# Interface mutations in a minibinder designed against an AlpA family protein

The target was an AlpA family phage regulatory protein from Enterobacterales, or possibly one domain of it. Its binding site comprised the N-terminal segment and neighbouring strands, which offered both backbone hydrogen bonds and hydrophobic side chains to an 80-residue minibinder.

Target sequence: MAVVDKKSLEYIPNIDRMIREKECRELTTLANRTFWKLEKEGKFPERIKIGATAVTYHLSEMQAWIRGKWN

Starting binder sequence: SRLERLLLQALAIAKRVYKEAEPGADPERDISEVYTFPKDGKRYFVIVFVWRGIQLGWVIEADKKGNVRAVSKEPLLDRN

Backbone model:
Amino acid sequence: MAVVDKKSLEYIPNIDRMIREKECRELTTLANRTFWKLEKEGKFPERIKIGATAVTYHLSEMQAWIRGKWN
Amino acid sequence: SRLERLLLQALAIAKRVYKEAEPGADPERDISEVYTFPKDGKRYFVIVFVWRGIQLGWVIEADKKGNVRAVSKEPLLDRN
């Protein structure tokens, strides 16, 4: 388990990472305002604040949403 | 959810350990990356801060009972 090198994380089964709003925009091709509105309507994965300016999403949930399989 | 609850606990622990380890650190400003994965019935988080251009990470473990702890007080260093 001792993950010392970030490249080693690539080989961990079922690993997930938190992504920021920039990557969310790139993956979805949506503006912040758009996916924030969808979240308010219960139609988008919830954001998780991890720092003062660091708002994130689970990458796994985002990928499911993009494929139309998020619930 | 349980995962989000555990994540928030892991963040609190990592931020505290980071702040204690690095004078002048600001965990809220410095937090960079978060990873999570299951292993052997436990949940692990890898929480990475950037301090003076260096990535410092901690591994946080949540056991089956939901007890959350840093695996080590020493950071994982990611050298260039």
């Amino acid at each position: 388990m001792a993950v010392v090198d970030k490249k080693s994380l690539e080989y961990i089964p079922n690993i997930d990472r938190m992504i920021r709003e920039k990557e969310c925009r790139e993956l979805t091709t949506l503006a912040n305002r758009t996916f924030w509105k969808l979240e308010k309507e219960g139609k988008f994965p919830e954001r998780i604040k991890i720092g003062a300016t660091a708002v994130t999403y689970h990458l796994s949930e985002m990928q499911a949403w993009i494929r139309g399989k998020w619930n | 959810s349980r995962l989000e609850r555990l994540l928030l606990q892991a963040l609190a622990i990592a931020k505290r350990v980071y702040k204690e380890a690095e004078p002048g650190a600001d965990p809220e400003r410095d937090i960079s990356e978060v990873y999570t994965f299951p292993k052997d019935g436990k949940r692990y988080f890898v929480i990475v801060f950037v301090w003076r251009g260096i990535q410092l990470g901690w591994v946080i473990e949540a056991d089956k009972k939901g007890n959350v702890r840093a695996v080590s007080k020493e950071p994982l260093l990611d050298r260039n």

All structures were modelled, and every effect on binding is a prediction rather than a measurement.

In the starting model, binder helix 1 lay against target Met18, Ile48, Ile50 and His58. Binder strand 1 paired with the backbone of target Asp16 and Met18, while binder strand 5 ran near the target's N-terminus. Each candidate was made from, and compared with, the best design so far, termed the reference. All mutations were in the binder.

## Helix 1 and neighbouring positions

When L11I/A21V/V59I was introduced into the starting design, predicted binding was essentially unchanged. Binder Ile11 rested on target Ile50 as leucine had, and position 21 made no lasting contact in either form. Binder residue 59 exchanged target Met1 for Val3, and binder Asp78 lost its packing against target Lys6. These conservative mutations appeared to trade similar hydrophobic contacts, and none was retained.

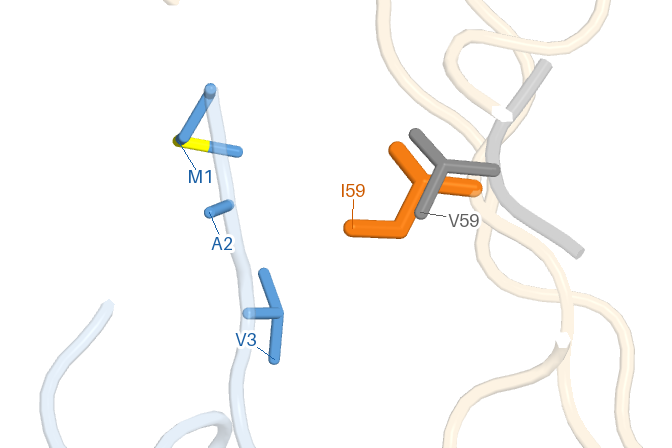
V59I beside target Met1, Ala2 and Val3, with the old side chain in gray, the new one in orange and target residues in blue. Throughout, dashed lines are the polar contacts of just the one model drawn; the text counts only contacts that most of the models share.

Relative to the reference, D30A/I31V/V48I made the predicted interaction stronger, and this candidate became the reference. Binder Ile48 reached target Lys6, which the shorter valine had not. Binder Val31 preserved the packing against target Ile50 and the backbone hydrogen bond to target Arg20, while position 30 remained off the interface. Binder Glu28 lost a hydrogen bond to target Ala52, and binder Asp78 its packing against target Lys6. The longer side chain at position 48 may have helped, but its contribution was not isolated.

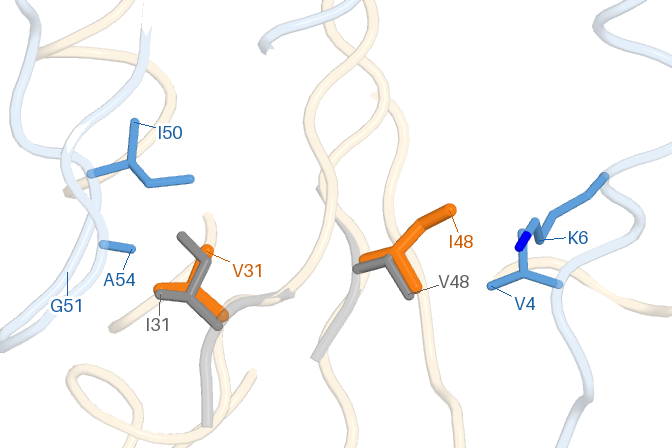
I31V and V48I with target Val4, Lys6, Ile50 and Gly51.

Introducing E4N greatly raised the predicted affinity, and the mutation was carried forward. Binder Glu4 had lain against target Ile48, close to the like charge of target Glu61. Asparagine kept that packing and hydrogen-bonded to target His58, although binder Leu7 drew away from target Ile48. Replacing a repulsion with a neutral polar contact probably accounted for the gain.

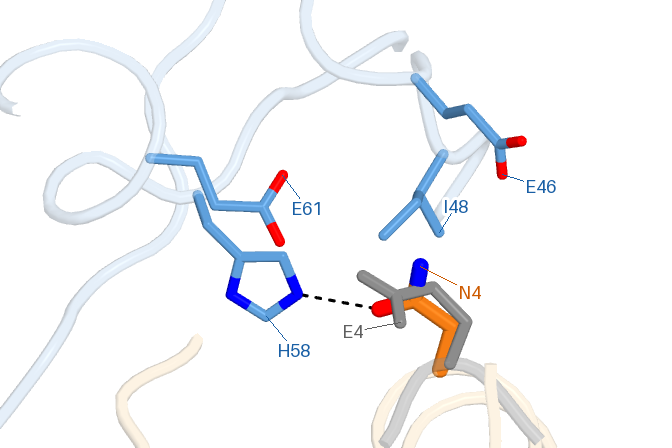
E4N among target Glu46, Ile48, His58 and Glu61.

In brief, N4Y/L11M/V34L was predicted to be far worse. Binder Tyr4 contacted target Ile48 and Lys49 and bonded to the latter's backbone, but the hydrogen bond to target His58 was gone. Binder Met11 only grazed target Ile50, which also lost contact with binder Val31. Binder Leu34 maintained the pairing and packing with target Met18. The missing bond and looser packing were plausible causes, though no single mutation could be blamed, and the set was discarded.

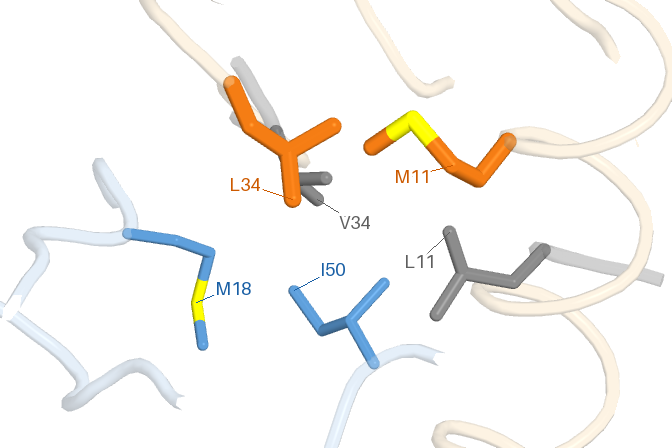
V34L and L11M near target Met18 and Ile50.

## Hydrophobic contacts across the site

As for L76E, predicted binding stayed about where it was. Binder Leu76 had only brushed target Val3 and Val4, and glutamate made no persistent contact. The binder shifted on the target, and its Phe37 left target Met1. The light leucine contact apparently contributed little, and the reference was kept.

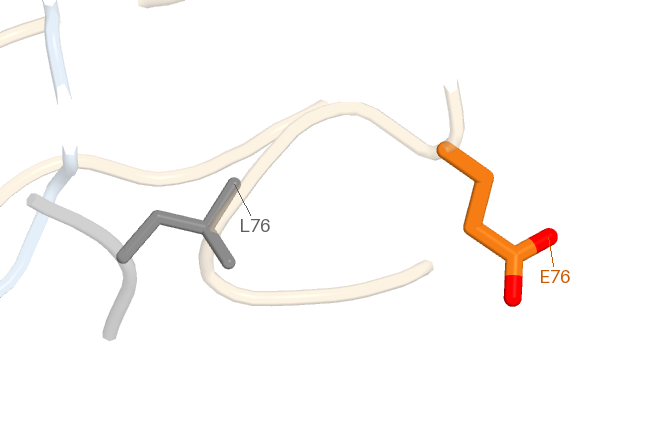
L76E, with the previous binder superimposed on the new pose and no target residue near enough to be drawn.

The reversion V31I was made next, with no appreciable change in predicted binding. Both residues packed against target Ile50 and bonded through the backbone to target Arg20, and binder Glu28 regained its lost hydrogen bond to target Ala52. Either branched side chain seemed adequate, suggesting that the earlier gain came from D30A, V48I or both. Valine was retained.

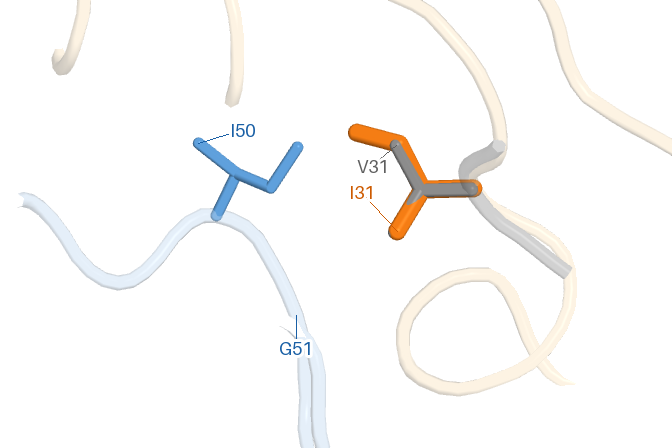
V31I beside target Ile50 and Gly51.

When L7V was introduced, modelled binding was left essentially unchanged. Binder Leu7 had rested on target Met18, whereas the shorter valine only skimmed target Ile48 and His58. The contacts did not explain why the reduced packing cost so little. Leucine stayed in place.

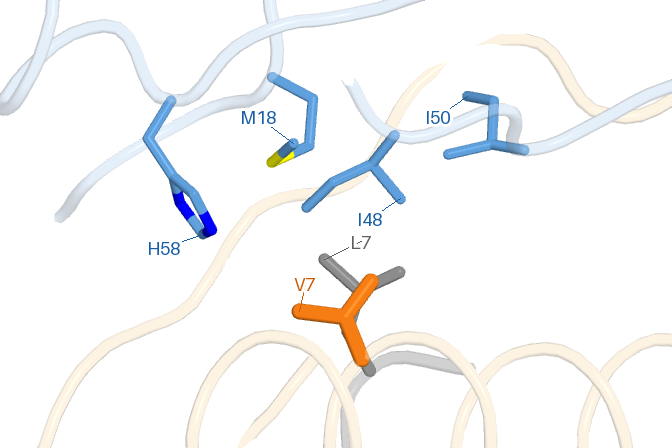
L7V with target Met18, Ile48, Ile50 and His58.

Relative to the reference, Y35Q made the predicted interaction weaker and was not kept. Binder Tyr35 had spanned target Leu9, Ile15 and Arg17, but glutamine reached only the latter two. Binder Phe37 and Pro38 also lost contact with target Met1 and Asn14, respectively. New packing of binder Val34 against target Ile50 and a backbone bond from binder Leu77 to target Val4 did not compensate. The broad aromatic ring probably covered this largely nonpolar patch better than a flexible amide could.

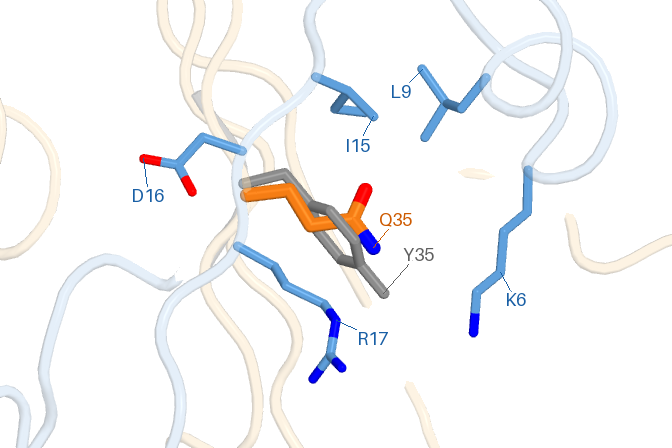
Y35Q with target Leu9, Ile15, Arg17 and their neighbours.

## Strand 5 and the interface margins

Introducing D78I raised the predicted affinity and gave a new reference. Binder Asp78 had no stable contact by this stage, whereas isoleucine packed against target Val4 and Lys6. That lysine also gained packing from binder Glu33 and a hydrogen bond from binder Gln55, while binder Pro75 replaced binder Phe37 against target Met1. Lysine has a long aliphatic stem, so a hydrophobic neighbour may suit it, particularly beside a valine. Removing a negative charge near target Asp5 may also have helped.

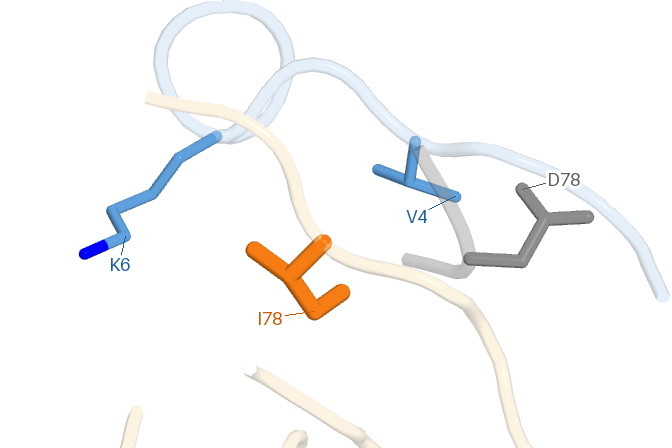
D78I beside target Val4 and Lys6, with the previous binder superimposed on the new pose.

In a word, the prediction for P38E was neutral. Glutamate gave up the proline's contact with target Asn14. Elsewhere, binder Asn4 gained a hydrogen bond to target Glu46, and binder Thr36 settled against target Asp16. These small differences may have cancelled, and proline was kept.

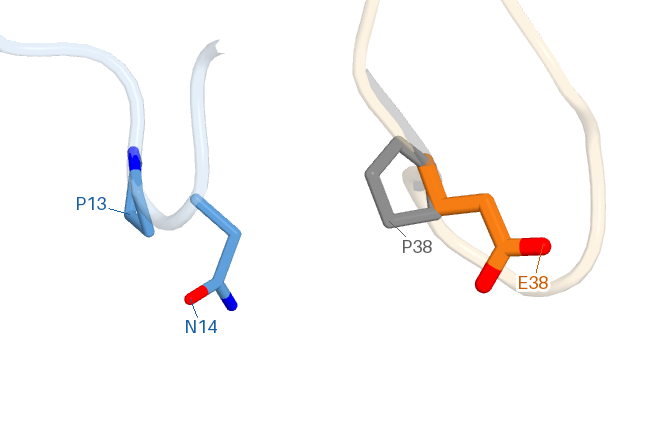
P38E near target Pro13 and Asn14.

In the case of L76V, computed binding held steady. Leucine had contacted target Val4 alone, while valine also met target Ala2 and Val3. However, binder Ile78 lost its packing against target Val4, so contact seemed merely to be redistributed along the strand. The mutation was not adopted.

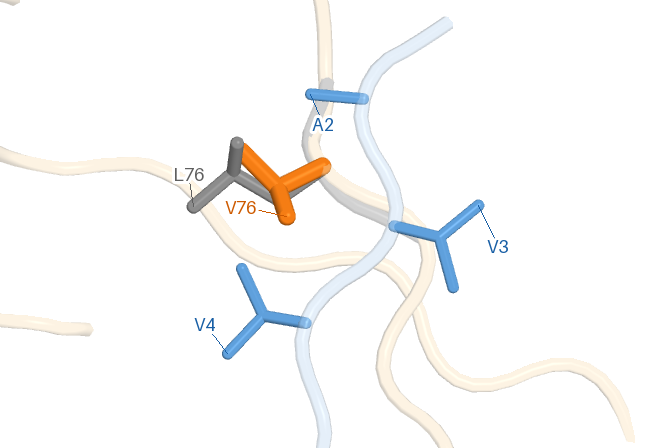
L76V alongside target Ala2, Val3 and Val4.

The binder was then given L3H/L8E/V34L, and the predicted outcome was no real change. Binder His3 touched target His58 more lightly than leucine had. Position 8, already marginal against target Ile48 and Lys49, grazed only the former, and binder Gln55 lost its bond to target Lys6. Binder Leu34 again preserved the contacts with target Met18. Its tolerance here hinted that N4Y or L11M lay behind the earlier large decline, although the backgrounds differed. The reference stood.

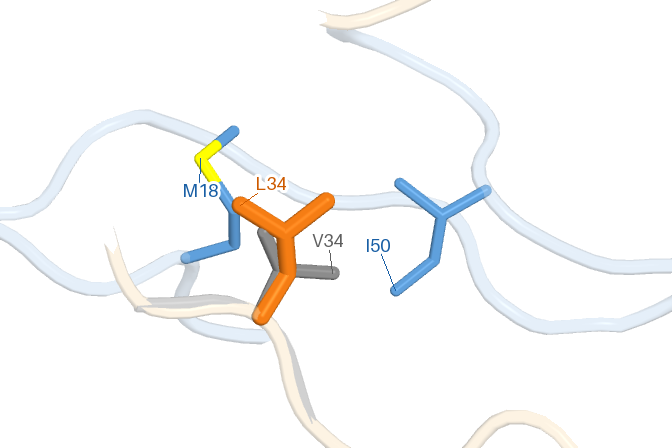
V34L with target Met18 and Ile50.

## Polar contacts and backbone pairing

When K15E/V46M/N80Y was introduced, predicted binding was weakened. Binder Lys15 had hydrogen-bonded to the backbone of target Ile50, whereas glutamate, which cannot donate such a bond, barely reached target Gly51. Binder Tyr80 lost the asparagine's hydrogen bond to target Lys6, and binder Gln55 lost its own. Binder Met46 packed against target Leu9 as valine had. Binder Leu7 gained packing with target Ile50, and binder Glu28 with target Gly51 and Ala52, but the lost hydrogen bonds may have mattered more. The set was dropped.

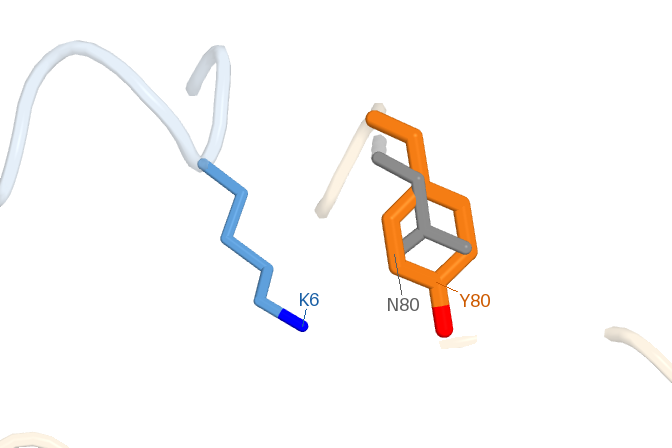
N80Y beside target Lys6.

Relative to the reference, R79Y made the modelled interaction neither stronger nor weaker. Tyrosine extended the packing from target Val3 to Val4 and Asp5, while the backbone bonds to target Val4 and Lys6 persisted. This position probably contributed chiefly through its main chain, and arginine was retained.

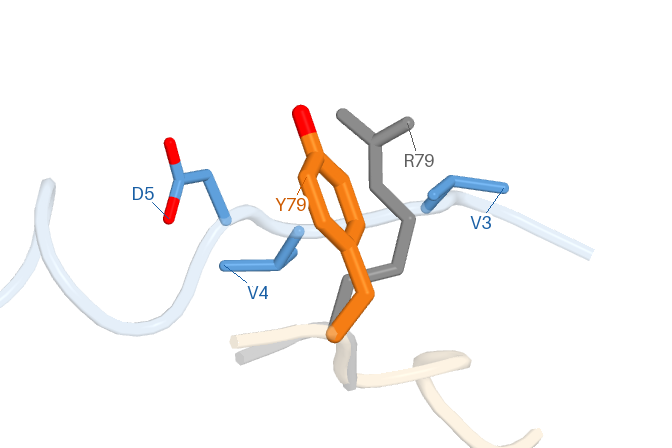
R79Y alongside target Val3, Val4 and Asp5.

Introducing N80A kept the predicted affinity about the same, and the reference was unchanged. Alanine forfeited the hydrogen bond to target Lys6 and made only glancing contact with it and target Asp5. That bond therefore seemed dispensable, and its loss alone was unlikely to explain the decline with K15E/V46M/N80Y.

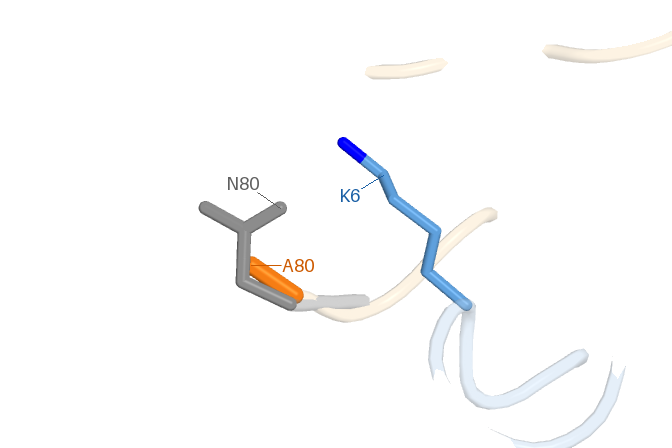
N80A beside target Lys6.

The combination L3S/T36N/P38T was applied, with essentially no change in expected binding. Binder Ser3 and Thr38 lost the contacts with target His58 and Asn14, respectively. Binder Asn36 kept the backbone pairing with target Asp16 and added a further hydrogen bond to it, while binder Asn4 bonded to target Glu46. Polar gains may have offset the lost packing, and the set was not retained.

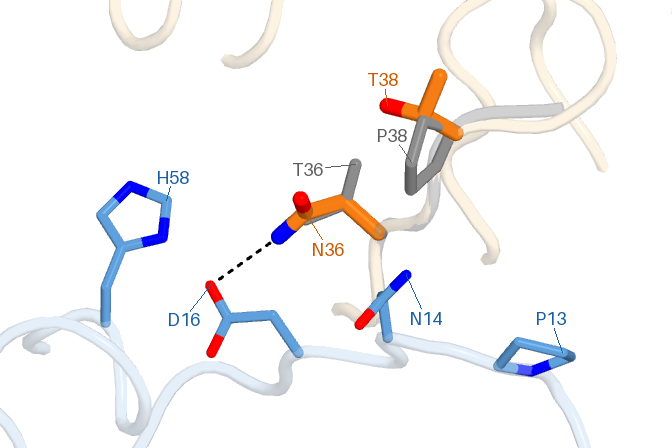
T36N and P38T with target Pro13, Asn14, Asp16 and His58.

## The whole interface

The best design was the D78I candidate, which carried E4N/D30A/I31V/V48I/D78I relative to the start. It was predicted to bind far better than the starting design, and its interface was modelled with confidence.

Final binder sequence: SRLNRLLLQALAIAKRVYKEAEPGADPERAVSEVYTFPKDGKRYFVIIFVWRGIQLGWVIEADKKGNVRAVSKEPLLIRN

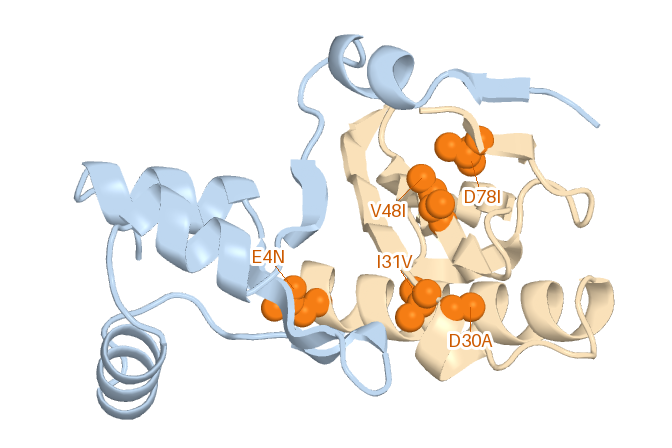
The final complex, with the target in pale blue, the binder in pale orange and side chains that differ from the start as orange spheres.

The predictions favoured a binder that paired its backbone with two stretches of the target: binder positions 34 and 36 with target Met18 and Asp16, and binder positions 77 and 79 with target Ala2, Val4 and Lys6. Among side chains, they favoured a small neutral amide at position 4 beside target His58, an aromatic ring at 35 over target Leu9, Ile15 and Arg17, and a branched hydrophobic residue at 78 against target Val4 and Lys6. Isoleucine at 48, leucine or isoleucine at 11 and a hydrogen-bond donor at 15 were supported less directly, through combined mutations. Binder positions 3, 7, 31, 38, 76 and 79 tolerated the alternatives tried.

The predictions disfavoured acidic residues at binder positions 4 and 78 and glutamine at 35. Less certainly, they argued against a bulky ring at 4, glutamate at 15 and looser packing around target Ile50.